The binder, an 88-residue miniprotein, covered an exposed strand of the Actinomycetota transcriptional regulator MraZ, together with neighboring loops and arginine-bearing helices. All structures and outcomes were computed, and none was measured experimentally.

Target sequence: MAFRGHFEHALDAKNRLNVPARIRAAFSGGLVLAQGLEPCVTIWTPDEFERWTQSFLADLNPLSPERRKLTRYFAGTSFDAELDSAGRVILNQALLEHAGIERELVIVGNLDHLEVWDRRRWGEERTALGNEISGIAESLGHPS

Starting binder: DSIKEYTLNDIYVKYDEDKPQFALEVDGKTYTQTPENPDVSVTRDVDENILYVEADNKVYEFELKGKEIRKARITDMKGKLLEEQIAQ

Here is the predicted structure of the unmutated complex.
């Protein structure tokens, strides 16, 4: 399933995030929560997380320090979770601190996973992307 | 002004885009989102301009257009349609 769009939401007092009802069924088999490389939380299906890590690891020398460090980072910041009966999941303190999320947040589709950003910080990122994206596309579109 | 109000028949929605404050009135009941009330959840699909409200074991989907609710769908938590209202 490809995740698209963005959804505004606010955590409750127990730091629970409601996965939008429209995409909730994708997580019926559980979910993986992890720290993103950006200041955000990432949410994956277990199958997509496994696929991503296997693809990523297959491209790296298994003995390289870089592979070990990246594996340690992603494995050490991820954990399995399940939605409760109301479609909610707890964001633990480490995730909240990494993303800088206090209460207001945005859930953003990123095709094979979701990103969860602090709402204020997402506004800054969206503005920065709007200023940069033409340049990024040109650099990728001009191989010759 | 960040406060938006919407009506359709007997449904009233008040939503503050800048603050996590929400009120829904329907069938003589009032639902208010606060951090201390985990039984009311509000999510906004910004791209489709749909407001999702989960309360009282129901999912309210409000398709918004301008200052109106164009369509309101009410389902149970498993997606079974309970009620639908469409603006004239």
């Amino acid at each position: 399933m490809a995740f698209r769009g963005h959804f505004e939401h606010a955590l409750d007092a127990k730091n629970r995030l409601n996965v939008p009802a429209r995409i909730r069924a994708a997580f019926s088999g559980g979910l993986v929560l992890a720290q993103g490389l950006e200041p955000c939380v990432t949410i994956w299906t277990p199958d997509e997380f496994e696929r991503w890590t296997q693809s990523f690891l297959a491209d790296l020398n298994p003995l390289s320090p870089e592979r070990r460090k990246l594996t340690r980072y992603f494995a050490g910041t991820s954990f399995d979770a399940e939605l409760d009966s109301a479609g909610r999941v707890i964001l633990n303190q480490a995730l909240l601190e990494h993303a800088g999320i206090e209460r207001e947040l945005v859930i953003v589709g990123n095709l094979d996973h979701l990103e969860v950003w602090d709402r204020r910080r997402w506004g800054e990122e969206r503005t920065a992307l709007g200023n940069e994206i033409s340049g990024i596309a040109e650099s990728l579109g001009h191989p010759s | 002004d960040s406060i938006k109000e919407y009506t359709l028949n007997d449904i009233y929605v008040k939503y503050d885009e800048d603050k996590p404050q929400f009120a829904l009135e329907v069938d003589g009941k009032t639902y208010t989102q606060t951090p201390e009330n985990p039984d009311v959840s509000v999510t906004r699909d910004v791209d489709e301009n749909i407001l999702y409200v989960e309360a009282d074991n129901k999912v309210y989907e409000f398709e918004l257009k301008g200052k109106e609710i164009r369509k309101a769908r009410i389902t149970d938590m498993k997606g079974k349609l309970l009620e639908e209202q469409i603006a004239q």

Binder residues 41–46 ran alongside target His6–His9, making backbone hydrogen bonds. Binder Asp45 and Glu54 formed salt bridges with target Arg22 and Arg24, respectively. Each candidate was made from, and compared with, the parent sequence, meaning the best binder so far. Mutations were carried forward only where stated.

## Candidate 1

Valine 42 and valine 46 were both mutated to asparagine. The Val42 backbone had hydrogen-bonded to target His9, while Val46 lay against target His6 and Glu8. The predicted effect on binding was strongly unfavorable. No reliable complex emerged, possibly because asparagine suits extended backbones and nonpolar packing less well than valine.

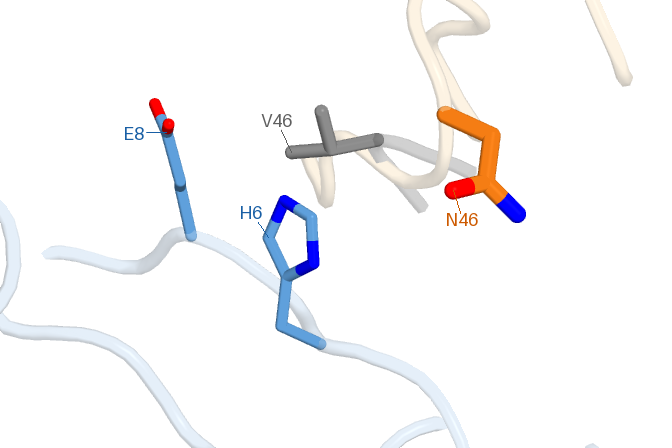
Valine 46 to asparagine beside target His6 and Glu8, with the old side chain gray, the new one orange and target residues blue. Throughout, dashed lines are the polar contacts of just the one model drawn; the description keeps to bonds found in a majority of the models.

## Candidate 2

Aspartate 18 to glutamine accompanied aspartate 45 to tryptophan. Asp18 had grazed target Arg119, and Asp45 had contacted target Phe7 and Arg22. The prediction was a poorer binder than the parent sequence. Its placement was uncertain, but tryptophan could not have retained the salt bridge.

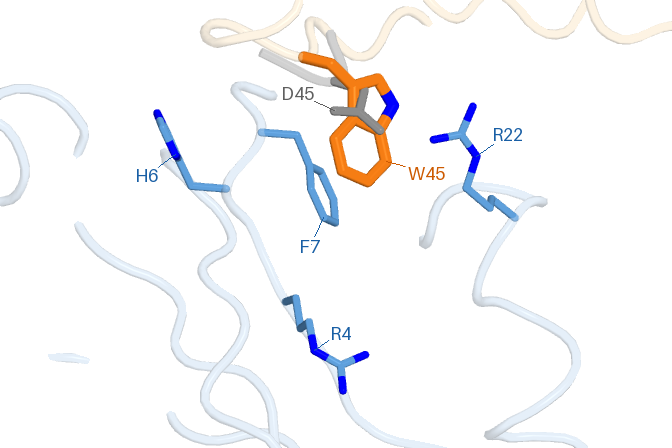
Aspartate 45 to tryptophan near target Phe7 and Arg22.

## Candidate 3

Valine 42 to threonine, beside target His9, was combined with arginine 44 to phenylalanine, replacing a salt-bridge partner of target Glu8. Modelled binding was impaired. Both positions kept their backbone hydrogen bonds, but phenylalanine gained no packing on Glu8, perhaps leaving the lost charge pair uncompensated.

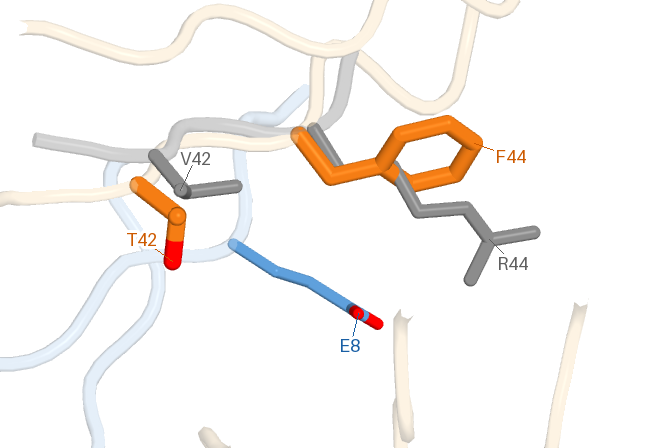
Arginine 44 to phenylalanine and valine 42 to threonine, with target Glu8.

## Candidate 4

Aspartate 18 to glutamine, near target Arg119, was paired with aspartate 45 to tyrosine, at the contact with target Phe7 and Arg22. Predicted affinity fell sharply. No dependable arrangement was found, again suggesting that an aromatic ring substituted poorly for the acid facing Arg22.

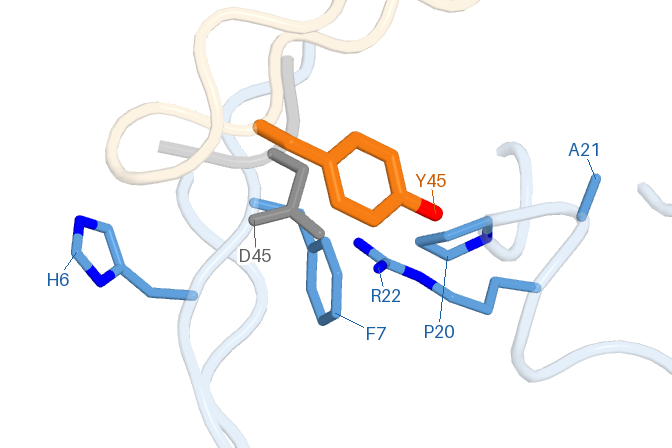
Aspartate 45 to tyrosine near target Phe7, Pro20 and Arg22.

## Candidate 5

Aspartate 45 to threonine and tyrosine 52 to glutamate replaced, respectively, a salt bridge and a marginal contact with target Arg22. They yielded a looser predicted binder. Thr45 still touched target Phe7, Glu52 engaged target Ala21, and binder Glu48 took over the bridge. These contacts apparently did not offset losing the original bridge and binder Asp47's hydrogen bonds to target His6.

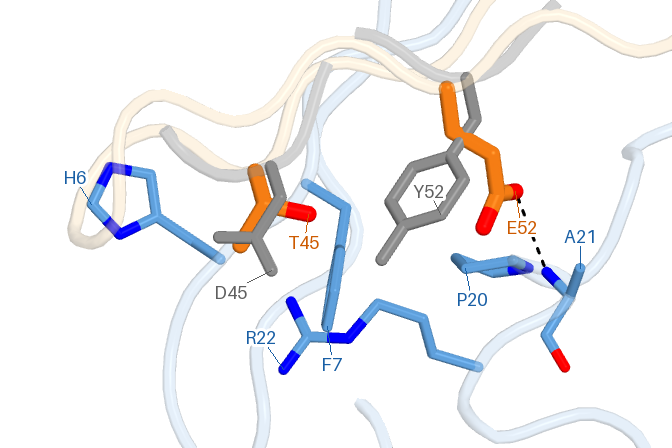
Aspartate 45 to threonine and tyrosine 52 to glutamate near target Phe7, Ala21 and Arg22.

## Candidate 6

Arginine 44 to leucine and aspartate 45 to methionine replaced the charged partners of target Glu8 and Arg22. This candidate was predicted to bind far worse. It could not be placed reliably, plausibly because both salt bridges were removed together.

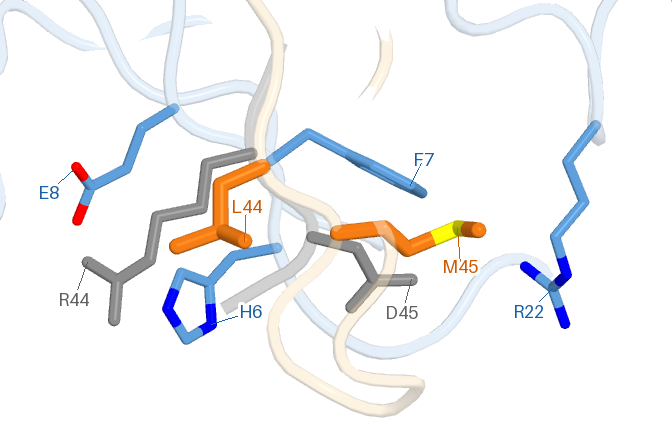
Arginine 44 to leucine and aspartate 45 to methionine near target Phe7, Glu8 and Arg22.

## Candidate 7

Aspartate 18 to glutamate and glutamine 33 to glutamate altered residues that brushed target Arg119 and Ala10, respectively. The computed effect on binding was neutral. Both glutamates remained peripheral, which probably explained their lack of influence.

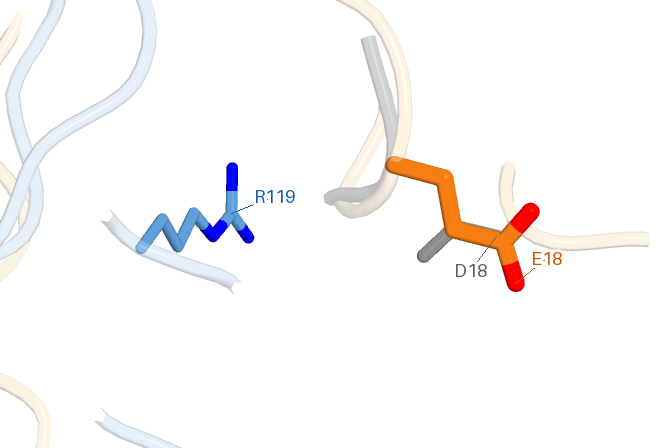
Aspartate 18 to glutamate beside target Arg119.

## Candidate 8

Aspartate 45 to lysine changed the partner of target Arg22, and valine 46 to tyrosine changed the residue resting on target His6 and Glu8. A much poorer binder was predicted. No trustworthy complex was obtained; repulsion from Arg22 and the added aromatic bulk were both possible causes.

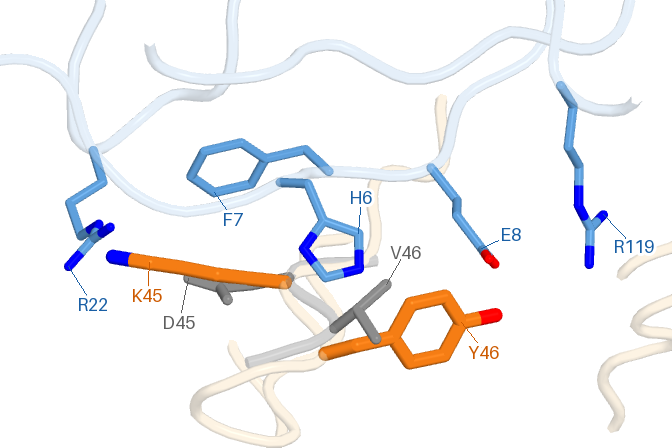
Aspartate 45 to lysine and valine 46 to tyrosine, overlaid on the earlier pose near target His6, Glu8 and Arg22.

## Candidate 9

Aspartate 45 to glutamate and glutamate 54 to aspartate resized the acids paired with target Arg22 and Arg24. Predicted binding improved, and both mutations entered the parent sequence. The salt bridges persisted, while binder Asp54 and Tyr52 gained hydrogen bonds to target Asn18 and Arg22, respectively. Adjusting reach while conserving charge apparently outweighed losing binder Asp47's bonds to target His6.

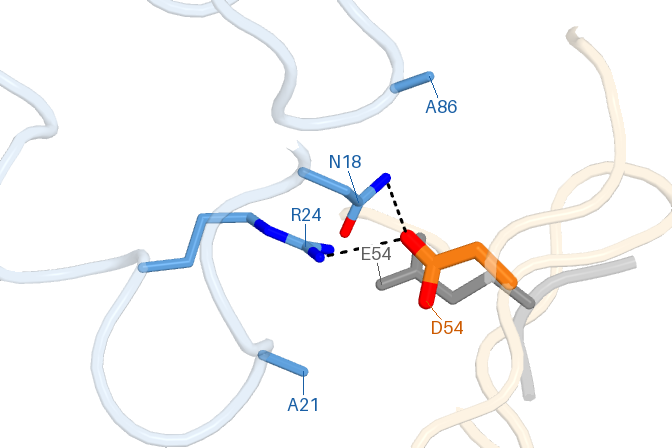
Glutamate 54 to aspartate near target Asn18 and Arg24.

## Candidate 10

Arginine 44 to asparagine replaced the partner of target Glu8, and aspartate 47 to isoleucine altered a faint contact with target His6. The predicted effect was strongly unfavorable. The binding geometry was unresolved, although asparagine's low strand propensity may have disturbed backbone pairing.

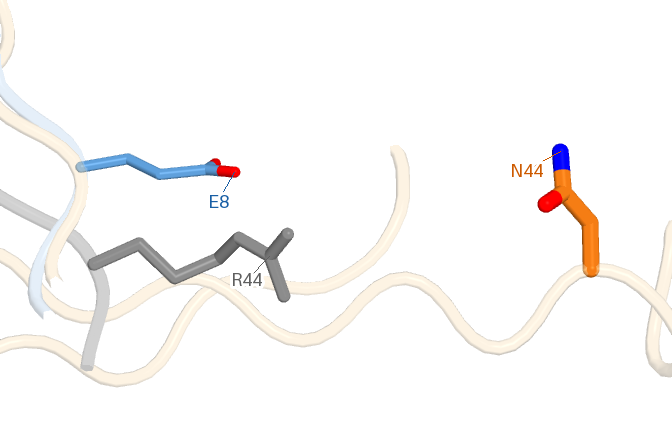
Arginine 44 to asparagine, overlaid on the earlier pose beside target Glu8.

## Candidate 11

Aspartate 18 to glutamate, near target Arg119, accompanied proline 20 to leucine. The proline had rested on target Arg103 and Glu104. The candidate was predicted to be a better binder and became the parent sequence. Leu20 spread across target Glu8, His9, Ala10, Glu104 and Arg119, while the backbones of binder Glu18 and Lys19 bonded to target Arg119 and Arg103. Since Glu18 had appeared in neutral candidate 7, leucine's broader packing seemed the likelier contributor, though it was not tested alone.

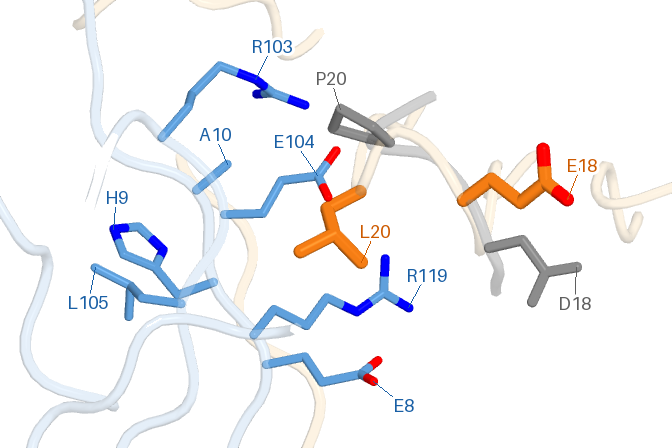
Proline 20 to leucine and aspartate 18 to glutamate near target Glu8, Glu104 and Arg119.

## Candidate 12

Leucine 20 to tyrosine altered that broad contact, alongside valine 42 to histidine next to target His9. Modelled binding was severely impaired. His42 kept its backbone bond, but Tyr20 lay on target Ala10, Arg103 and Glu104, and binder residues 17–19 lost their hydrogen bonds to the target. The larger ring may have displaced this segment.

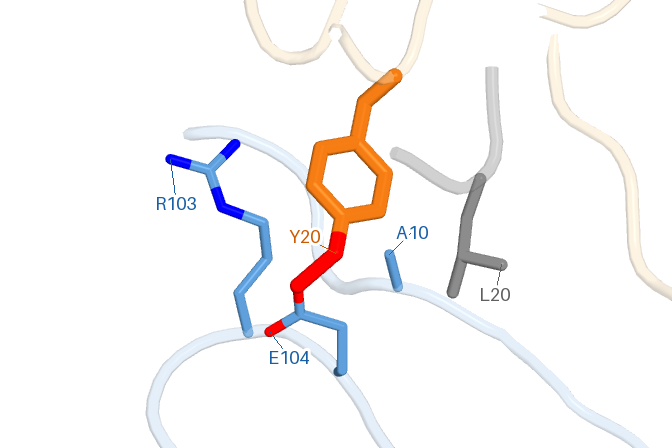
Leucine 20 to tyrosine near target Ala10, Arg103 and Glu104, with the old binder overlaid on the new pose.

## Candidate 13

Threonine 43 to valine was combined with arginine 44 to tyrosine. Thr43 had touched target His9 and Pro20, and Arg44 had paired with target Glu8. Predicted affinity climbed, and both mutations were retained. Val43 additionally reached target Phe7, while Tyr44 kept the backbone bond and lay against Glu8. Better nonpolar packing apparently compensated for the lost salt bridge.

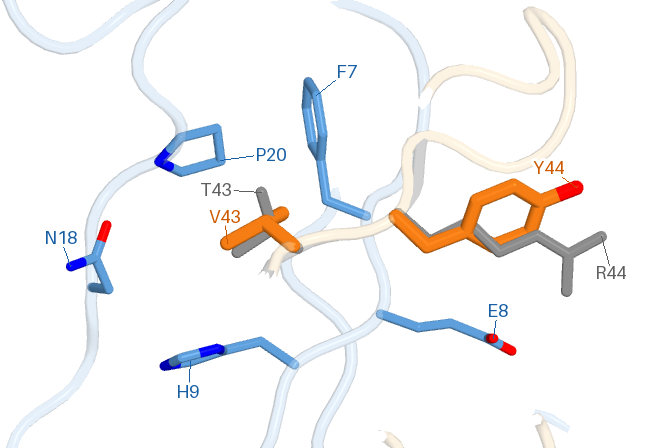
Threonine 43 to valine and arginine 44 to tyrosine near target Phe7, Glu8, His9 and Pro20.

## Candidate 14

Valine 43 to threonine, against target Phe7, His9 and Pro20, accompanied glutamate 48 to arginine, at a position lacking stable target contacts. The pair yielded a looser predicted binder. Thr43 hydrogen-bonded to His9, and Arg48 lay against target Arg22. Either a hydroxyl in a largely nonpolar patch or the adjacent positive charges could have been costly.

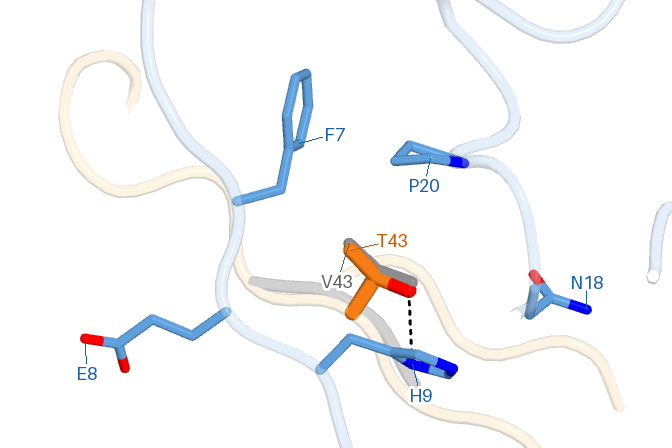
Valine 43 to threonine near target Phe7, His9 and Pro20.

## Candidate 15

Leucine 20 to lysine and valine 46 to glutamine replaced side chains covering the target's Glu104–Arg119 patch and His6, respectively. This candidate was expected to bind far worse. No convincing complex formed, consistent with a preference for nonpolar residues at one or both positions.

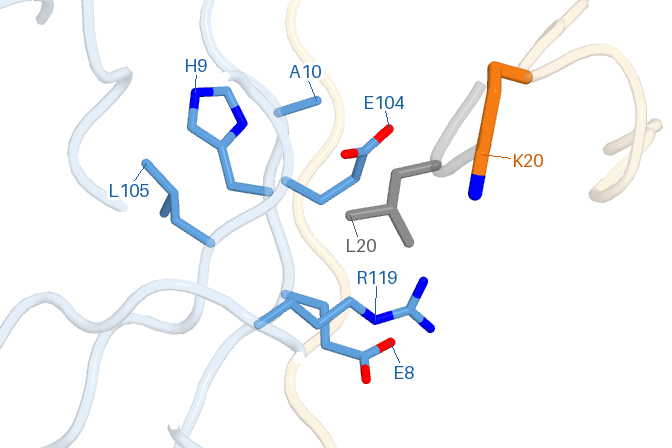
Leucine 20 to lysine, overlaid on the earlier pose near target Glu8, Glu104 and Arg119.

## Candidate 16

Leucine 20 to tyrosine, on the same patch, was paired with aspartate 47 to leucine, which replaced glancing contacts with target His6 and Arg126. The binding prediction was unfavorable. Tyr20 hydrogen-bonded to target Glu8 and Arg119, and Leu47 met His6. However, binder Glu18 lost its bond to Arg119, again suggesting that tyrosine disturbed the neighboring loop.

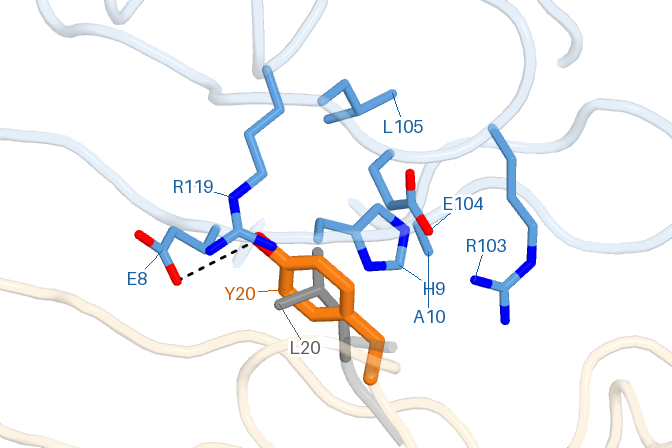
Leucine 20 to tyrosine near target Glu8, Ala10, Glu104 and Arg119.

## Candidate 17

Phenylalanine 22 to alanine and glutamate 48 to arginine changed two binder residues without persistent target contacts. A better binder was predicted, and it became the parent sequence. Ala22 stayed off the interface, and Arg48 lay against target Arg22 despite their like charges. Binder Pro35 gained a backbone bond to target Ala13, and binder Tyr52 reached target Ala21. Because candidate 14 shared Arg48 and the Pro35 bond, an indirect effect of Ala22 was possible, but the contacts left the gain largely unexplained.

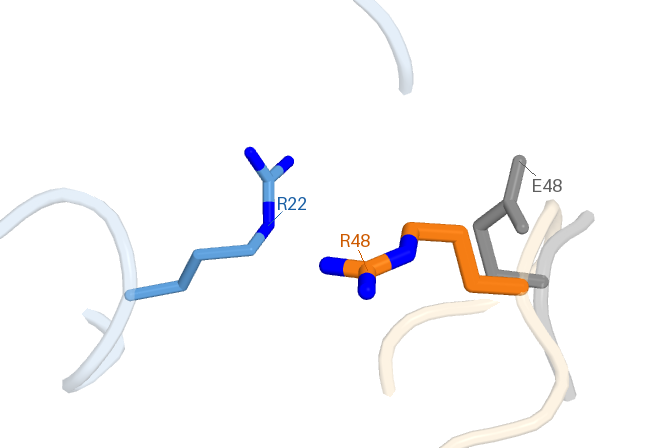
Glutamate 48 to arginine beside target Arg22.

## Candidate 18

Tyrosine 15 to glutamate and tyrosine 44 to arginine replaced rings that had, respectively, skimmed and pressed against target Glu8. Computed binding was greatly impaired. Arg44 restored the salt bridge, but Glu15 made no lasting contact, binder Glu18 and Leu20 lost interactions with target Arg119, and Leu20 left target Glu104. Tyr15 may have supported this segment.

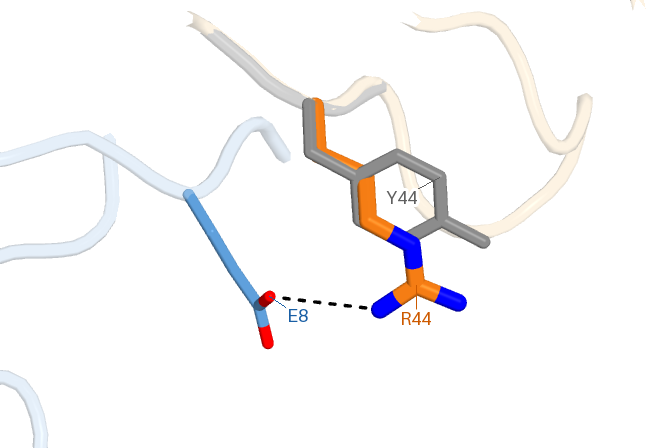
Tyrosine 44 to arginine beside target Glu8.

## Candidate 19

Tyrosine 44 to arginine, against target Glu8, accompanied tyrosine 52 to glutamate, against target Ala21 and Arg22. Predicted affinity was preserved, and the parent sequence stood. Arg44 and Glu52 formed salt bridges with target Glu8 and Arg24, while binder Asp54 lost its bond to target Asn18. Gains and losses apparently balanced, suggesting that Arg44 alone did not explain candidate 18.

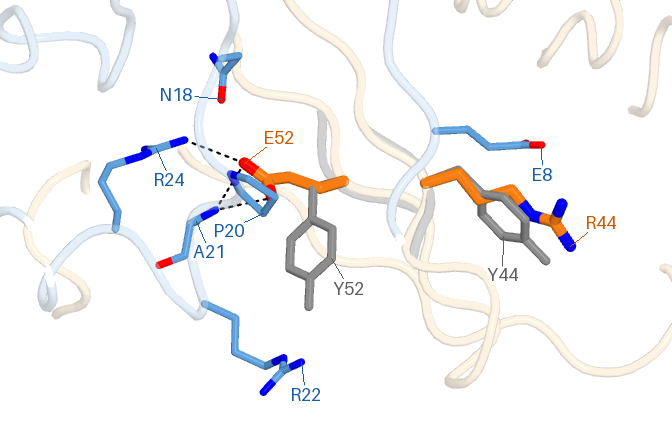
Tyrosine 44 to arginine and tyrosine 52 to glutamate near target Glu8, Ala21 and Arg24.

## Final design and target preferences

Candidate 17 was best overall, incorporating the mutations of candidates 9, 11 and 13, and was predicted to bind far better than the starting design.

Final binder: DSIKEYTLNDIYVKYDEEKLQAALEVDGKTYTQTPENPDVSVVYEVDRNILYVDADNKVYEFELKGKEIRKARITDMKGKLLEEQIAQ

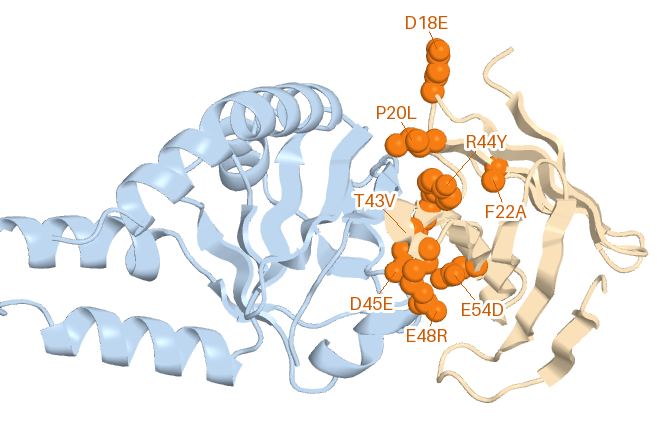
The final complex, with the target pale blue, the binder pale orange and side chains differing from the start as orange spheres.

Because mutations came in pairs, individual preferences remained inferences. The predictions favored intact backbone pairing along target His6–His9, with valines at binder positions 42, 43 and 46 and tyrosine or arginine at 44, facing target Glu8. They also favored leucine at binder position 20, against target Glu104 and Arg119, and acids at binder positions 45 and 54, preferably glutamate and aspartate, for target Arg22 and Arg24. They disfavored candidates that removed the acid at binder position 45, placed asparagine in the pairing segment, put polar or bulky residues at 46, or carried tyrosine or lysine at 20.